# Side-chain recognition at a DUF1579 protein

The target is a DUF1579 domain-containing protein from Myxococcia.

Target sequence: MCLTLSGTLNWNDGQQRTFDQIIFSAQGQPVRTRASLMDCYPEEIVDRISFDYKWEENGPTYTVQLRRNGGEFSGSSHTSAGPTNEDIRCRLYRRTDQEILLLGRWIDGKDHFEWRAIIAID

Starting minibinder: MIKLEIKNKKIRLILSDGGDEIEAYARDPSDLKDFVEDLKRFGLIDEKEEKLLNKLVEELKKLLKKLEKVEVKKYFDSVEEAVEYVEKKLEEA

Co-folded model of the target and the binder:
Amino acid sequence: MCLTLSGTLNWNDGQQRTFDQIIFSAQGQPVRTRASLMDCYPEEIVDRISFDYKWEENGPTYTVQLRRNGGEFSGSSHTSAGPTNEDIRCRLYRRTDQEILLLGRWIDGKDHFEWRAIIAID
Amino acid sequence: MIKLEIKNKKIRLILSDGGDEIEAYARDPSDLKDFVEDLKRFGLIDEKEEKLLNKLVEELKKLLKKLEKVEVKKYFDSVEEAVEYVEKKLEEA
């Protein structure tokens, strides 16, 4: 069993979505408790980020998977139909003891977006 | 408004405004440049704050290069006060 958290996902074109779960991994394993994530430096120990969201209520679920590459996380998304070829990047910051903030860029073909996620820890 | 922690050449920088906080933890000062860039890009700081924070990052680079051991845990009312503190520490070295 791993720690799953909820949050909001915003793009700079005004679109907003929520997600019910985001999974942070450290040393290749999903983090299991809020304490093991927030009593450390999550911006240092986290090596993978994964979350699901839906663009349309009746549409496919998109799974975003990001891996640490130096000081940044990068990766893409996929659905049951396969990879989307999006280029998704972010950096992770702590916002108070109760929130994680992801700030990044989201490239979908020719479209370039800035995106953020705010993840409530409690 | 700003808390600076340095231990074992690692930097923790916390910016507070109206009850909101955002924190960066950096293994070296170059990570703080990325932090300032993200803050500006996402509208979380203005141009004046950006210039002062970049100055702080540059002074911290000098401090950590000049001194083998630096330990700091201090709050400042402003970024300007933090810059002045680091500049004074450089002079004392």

Every structure and binding outcome described here is a computed prediction, not a measurement.

## 1. E21Q and D38E

Binder Glu21 pairs its backbone with target Thr96, while Asp38, on the binder's first helix, forms a salt bridge with target Arg91 and a hydrogen bond with Tyr93. Against the starting design, our first incumbent, the mutant's predicted binding is judged far worse. No reliable bound arrangement emerges, so the contacts cannot show which mutation is responsible.

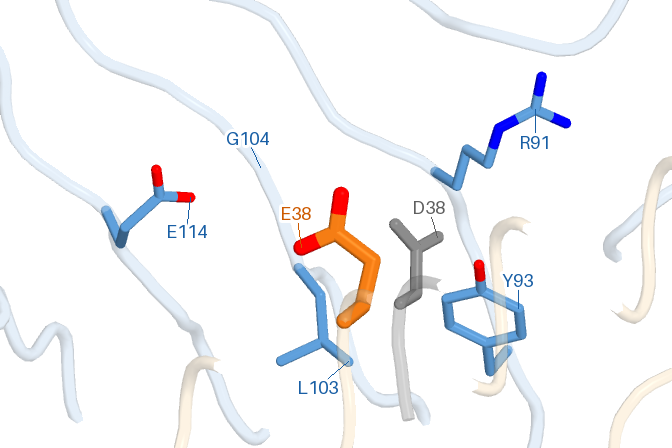
D38E near target Arg91, Tyr93 and Leu103, with the old side chain gray, the new one orange and target residues blue. In every panel, a dashed line is a polar contact in that particular model; the text goes by what most predictions agree on, which may be fewer bonds.

## 2. E23A, Y25E and F35L

On the binder's third strand, Glu23 pairs with target Arg94, and Tyr25 rests against target Tyr41, Glu43 and Glu44. Binder Phe35, on the first helix, touches target Tyr93. The mutant's modelled grip loosens. Ala23 keeps the backbone pairing and Leu35 still meets Tyr93, but Glu25 loses Tyr41 and brings a negative charge beside Glu44, a plausible part of the cost.

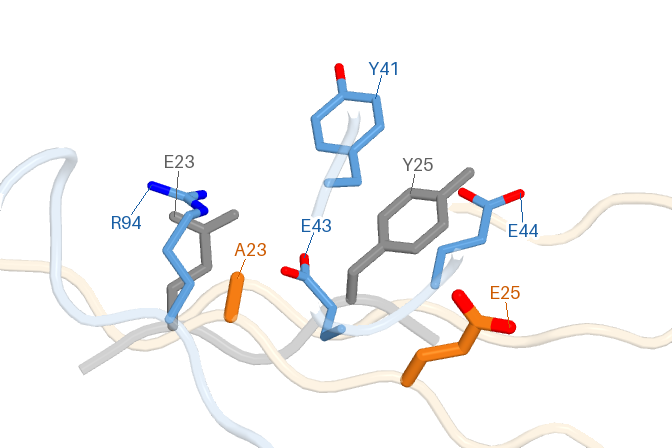
Y25E and E23A beside target Tyr41, Glu43, Glu44 and Arg94.

## 3. E23R, Y25R and L44P

The same two strand residues change, along with binder Leu44, a loop residue with no lasting target contact. Placed in the incumbent, the mutations shift predicted binding very unfavorably. The mutant finds no dependable placement, so the attraction arginines might feel toward the target's glutamates is evidently not enough in this combination.

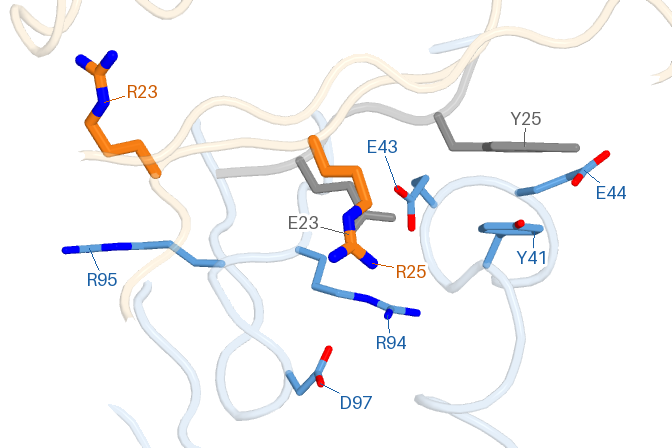
Y25R and E23R laid onto the incumbent's pose, near target Tyr41, Glu43, Glu44 and Arg94.

## 4. L44Y

Binder Leu44, which makes no regular contact from its loop, now changes alone. Compared with the incumbent, computed binding is judged better. Tyr44 lies against target Leu101 and Leu103 and hydrogen-bonds to Arg116. Its ring probably covers exposed hydrophobic surface while its hydroxyl suits the polar rim. This mutant becomes the incumbent.

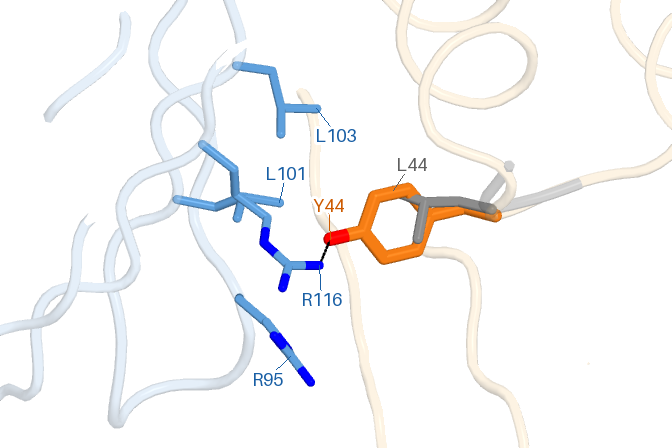
L44Y with target Leu101, Leu103 and Arg116.

## 5. Y25F and D31E

Binder Tyr25 spans target Tyr41, Glu43 and Glu44, while Asp31, on the first helix, has no persistent partner. The predicted grip tightens. Phe25 touches the same three residues, so the hydroxyl seems dispensable. Glu31 approaches the like-charged target Glu43, and binder Glu23 gains a salt bridge to target Arg94. Neither mutation can claim the credit alone, and both are carried forward.

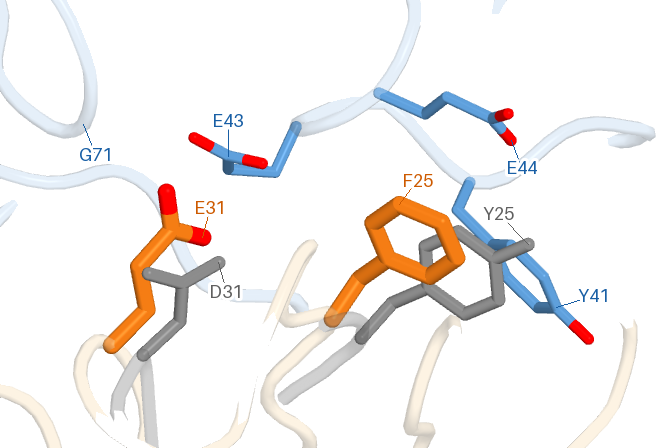
Y25F and D31E near target Tyr41, Glu43, Glu44 and Gly71.

## 6. E23R, A24L and D34L

Binder Glu23 and Asp34 form salt bridges with target Arg94 and Arg91, respectively, and the binder's strand residue Ala24 touches target Tyr93. Together the mutations shift modelled binding unfavorably. Arg23 reaches target Asp97 but faces the positive Arg94, while Leu24 and Leu34 offer only nonpolar contact. Losing both original salt bridges may outweigh the gains.

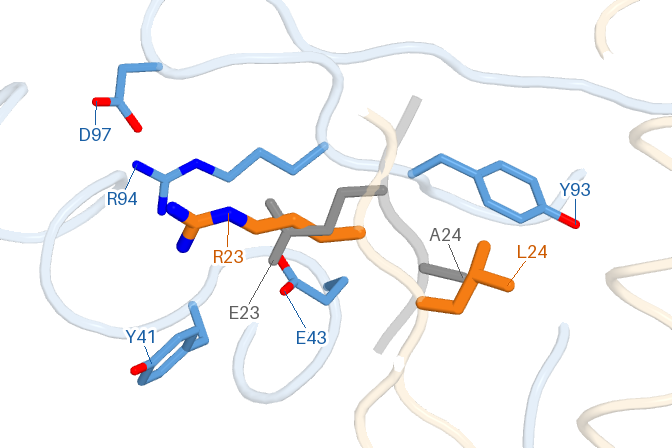
E23R and A24L near target Tyr93, Arg94 and Asp97.

## 7. K10L, F35K and Y75E

Lys10, on the binder's second strand, forms a salt bridge with target Glu44. Binder Phe35 touches target Tyr93, and Tyr75, on the fourth strand, has no target partner. Predicted binding is judged better than the incumbent's.

Leu10 only grazes Glu44, and Glu75 remains uninvolved. Lys35, however, lies along target Arg91 and Tyr93, forms a salt bridge with Glu43, and makes hydrogen bonds involving the Leu92 backbone and Tyr93. A long chain with a charged tip seems suited to this mixed surface, though the mutation is not isolated here. All three enter the incumbent.

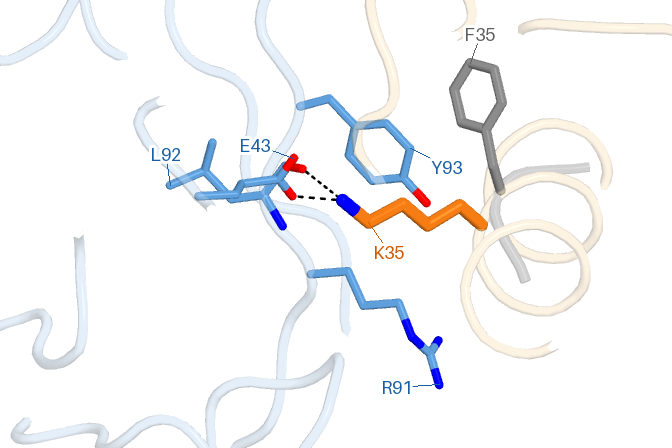
F35K among target Glu43, Arg91, Leu92 and Tyr93.

## 8. I14V, V83I and L90V

Binder Ile14, on the second strand, and Val83 and Leu90, on the third helix, make no sustained target contact. The computed grip neither tightens nor loosens appreciably. The replacements also stay clear of the target, although binder Asp38 loses its hydrogen bond to target Tyr93. These conservative exchanges appear tolerated, and the incumbent stays.

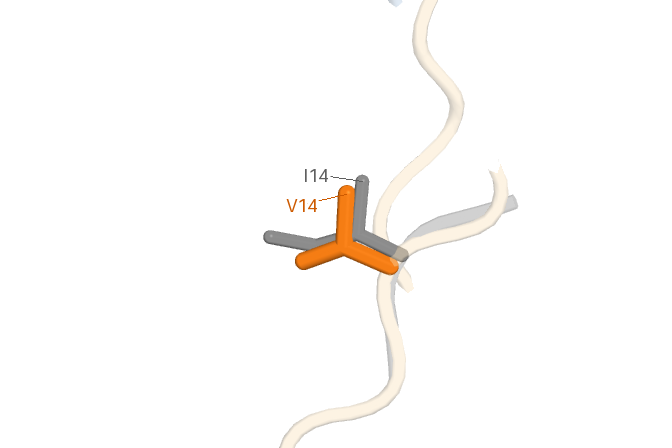
I14V, with no target residue near enough to draw.

## 9. E23L, R27Y and R41I

Binder Glu23 forms a salt bridge with target Arg94, and binder Arg41, on the first helix, forms another with target Glu114. The binder's loop residue Arg27 sits near the like-charged target Arg68. The mutations shift predicted binding unfavorably. Leu23 touches target Tyr41 and Glu43, Ile41 still touches Glu114, and Tyr27 finds no partner. Removing one repulsion probably fails to repay two lost salt bridges.

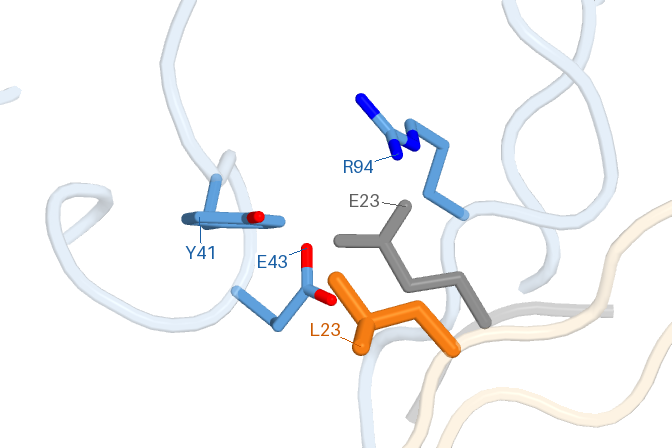
E23L beside target Tyr41, Glu43 and Arg94.

## 10. A24F

Binder Ala24 presents its methyl group to target Tyr93. Against the incumbent, the mutant's modelled binding is judged worse. Phe24 still meets Tyr93, but binder Lys35 loses its hydrogen bonds with target Leu92 and Tyr93. The larger side chain may crowd that arrangement.

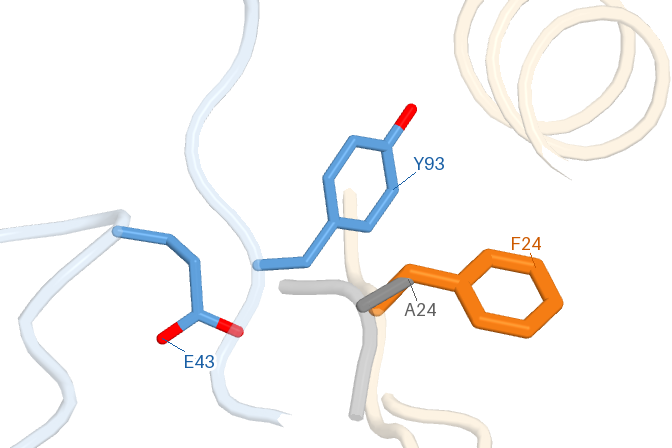
A24F near target Glu43 and Tyr93.

## 11. M1G, D38Q and V83I

Binder Met1 and Val83 have no stable target contacts, while Asp38 binds target Arg91 by charge and Tyr93 by a hydrogen bond. The predicted grip tightens. Gln38 gives up the salt bridge but keeps the hydrogen bond, adds another to the target Leu103 backbone, and nestles against Arg91, Tyr93 and Leu103. Since Gly1 and Ile83 remain uninvolved, this longer, neutral amide is the likeliest contributor, though it is not tested alone. All three mutations are kept.

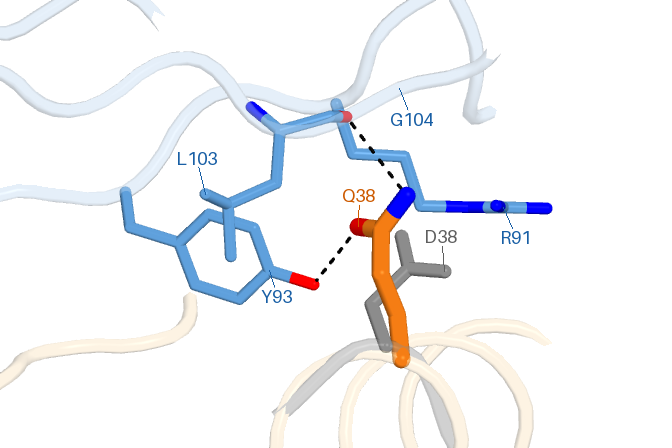
D38Q among target Arg91, Tyr93, Leu103 and Gly104.

## 12. F25K

The ring of binder Phe25 covers target Tyr41, Glu43 and Glu44. Placed in the incumbent, F25K shifts computed binding very unfavorably. Lys25 retains only Tyr41 and forms no salt bridge with either glutamate. Despite its acidity, this patch appears to favor a broad ring over a complementary charge.

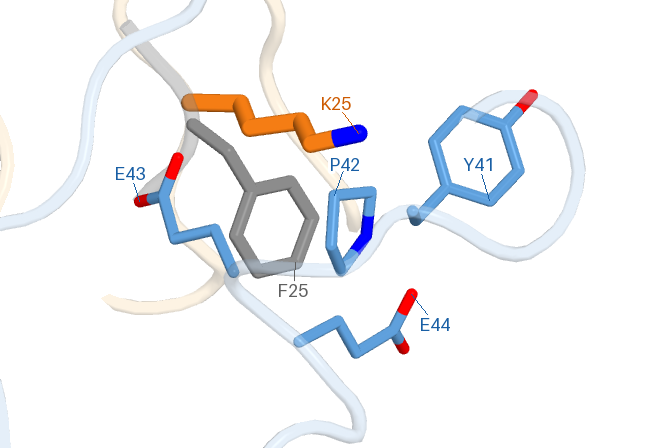
F25K beside target Tyr41, Pro42, Glu43 and Glu44.

## 13. E23K, D34E and F42Y

Binder Glu23 and Asp34 engage target Arg94 and Arg91. Phe42, on the binder's first helix, lies across target Leu103, Gly104, Glu114 and Trp115. Predicted binding is judged far worse. Glu34 preserves its salt bridge, while Lys23 reaches target Asp97 but confronts Arg94. Tyr42 hydrogen-bonds to the Gly104 and Trp115 backbones, yet keeps only Leu103 among its packing partners. Both the charge reversal and the reduced ring contact could contribute.

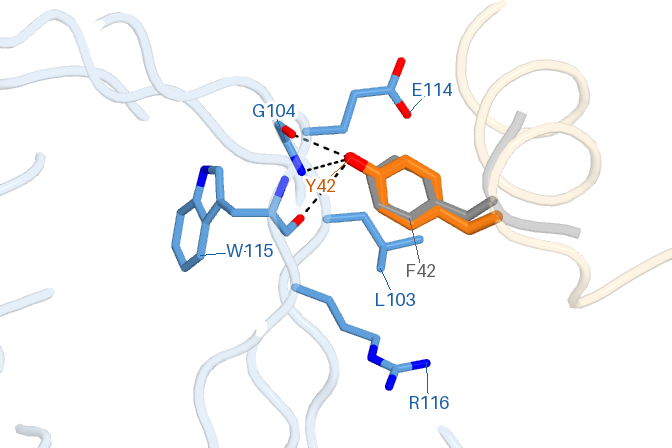
F42Y with target Leu103, Gly104, Glu114 and Trp115.

## 14. A24P and Q38N

Binder Ala24 touches target Tyr93, and binder Gln38 fits against target Arg91, Tyr93 and Leu103. The modelled grip loosens greatly. The shorter Asn38 keeps both hydrogen bonds but loses the close packing. Pro24 still touches Tyr93, but proline lacks a backbone NH and may distort the strand. The two effects cannot be separated.

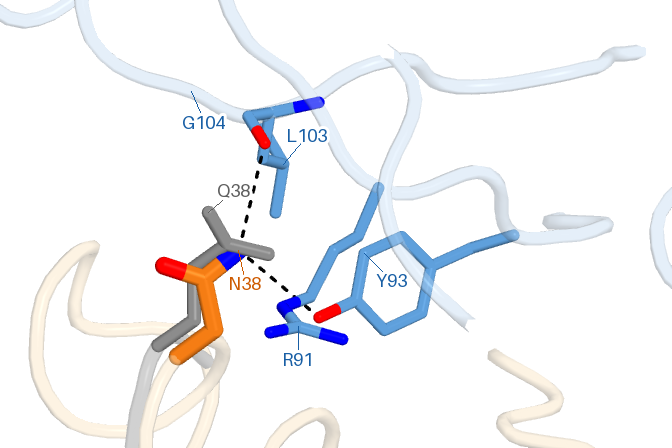
Q38N among target Arg91, Tyr93, Leu103 and Gly104.

## 15. F25H

Binder Phe25, resting on target Tyr41, Glu43 and Glu44, is exchanged for another ring. The mutation shifts predicted binding unfavorably. His25 keeps Tyr41 and Glu43 but loses Glu44. It fares less poorly than lysine, consistent with a site that rewards coverage by a flat, largely nonpolar side chain.

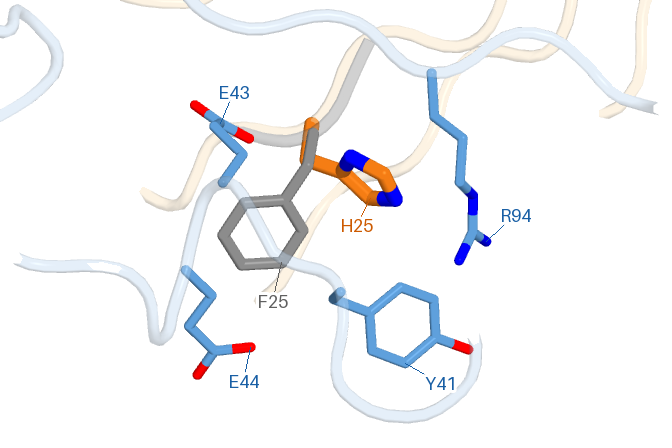
F25H beside target Tyr41, Glu43 and Glu44.

## 16. K35F

Binder Lys35, which links target Glu43, Arg91, Leu92 and Tyr93, reverts to its starting identity. Against the incumbent, computed binding is judged far worse. Phe35 touches only Tyr93, and binder Phe25 loses target Glu43. This single mutation isolates the value of the lysine, which probably lies in combining polar bonds with packing.

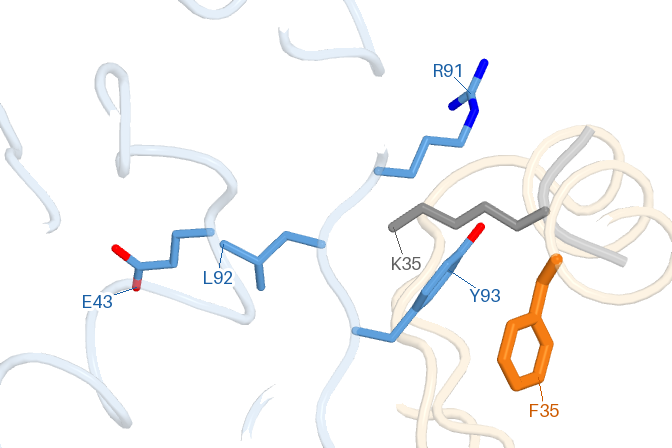
K35F among target Glu43, Arg91, Leu92 and Tyr93.

## 17. A24Q

Binder Ala24, adjoining target Tyr93, now takes a polar replacement. The predicted grip loosens. Gln24 still touches Tyr93, and the otherwise unchanged contacts do not explain the loss. Limited room would fit all the replacements tried here.

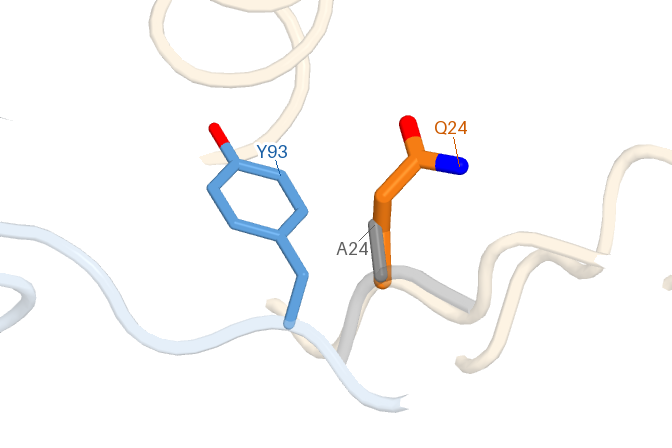
A24Q beside target Tyr93.

## 18. L10E, D20S and F42H

Binder Leu10 skims target Glu44, and Asp20, on the binder's third strand, forms a salt bridge with target Arg95. Binder Phe42 covers target Leu103, Gly104, Glu114 and Trp115. The mutations shift modelled binding very unfavorably. Glu10 brings like charge near Glu44, and Ser20 keeps only a hydrogen bond to Arg95. His42 hydrogen-bonds to Glu114 but loses Gly104 and Trp115. Any of these could contribute.

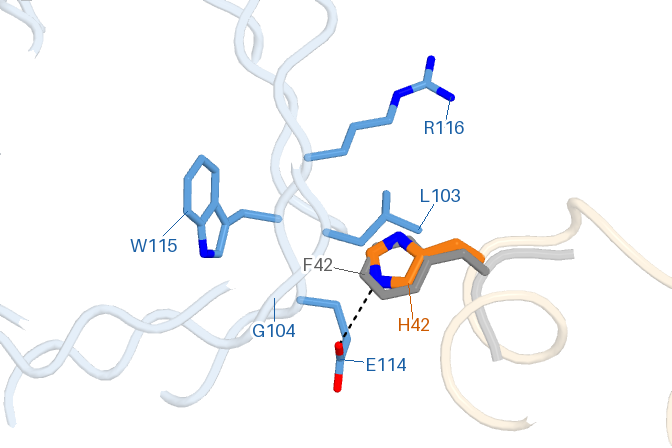
F42H with target Leu103, Gly104, Glu114 and Trp115.

## What the predictions favor

The best design is mutant 11, which carries M1G, K10L, Y25F, D31E, F35K, D38Q, L44Y, Y75E and V83I. It is predicted to bind far better than the start, with a confidently modelled interface.

Final sequence: GIKLEIKNKLIRLILSDGGDEIEAFARDPSELKDKVEQLKRFGYIDEKEEKLLNKLVEELKKLLKKLEKVEVKKEFDSVEEAIEYVEKKLEEA

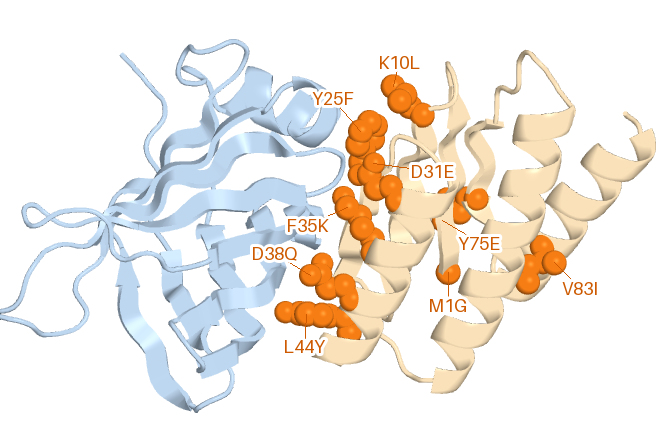
The final complex, with the target pale blue, the binder pale orange and side chains that differ from the start as orange spheres.

The predictions favor a binder strand that pairs its backbone with target Arg94 and Thr96, beside a helix that gathers around target Tyr93. Single mutations give the firmest guidance: a small alanine at binder position 24, phenylalanine at 25 over target Tyr41, lysine at 35 reaching target Glu43, and tyrosine at 44 against target Leu101, Leu103 and Arg116.

Combined mutations suggest, less firmly, glutamine at binder position 38, phenylalanine at 42, and acidic residues at 20, 23 and 34 facing target Arg95, Arg94 and Arg91. The predictions discourage larger residues or proline at 24, charge or a smaller ring at 25, and phenylalanine at 35. Positive charge at 23 and more polar rings at 42 also appear only in mutants predicted to bind worse, even when they add new polar bonds.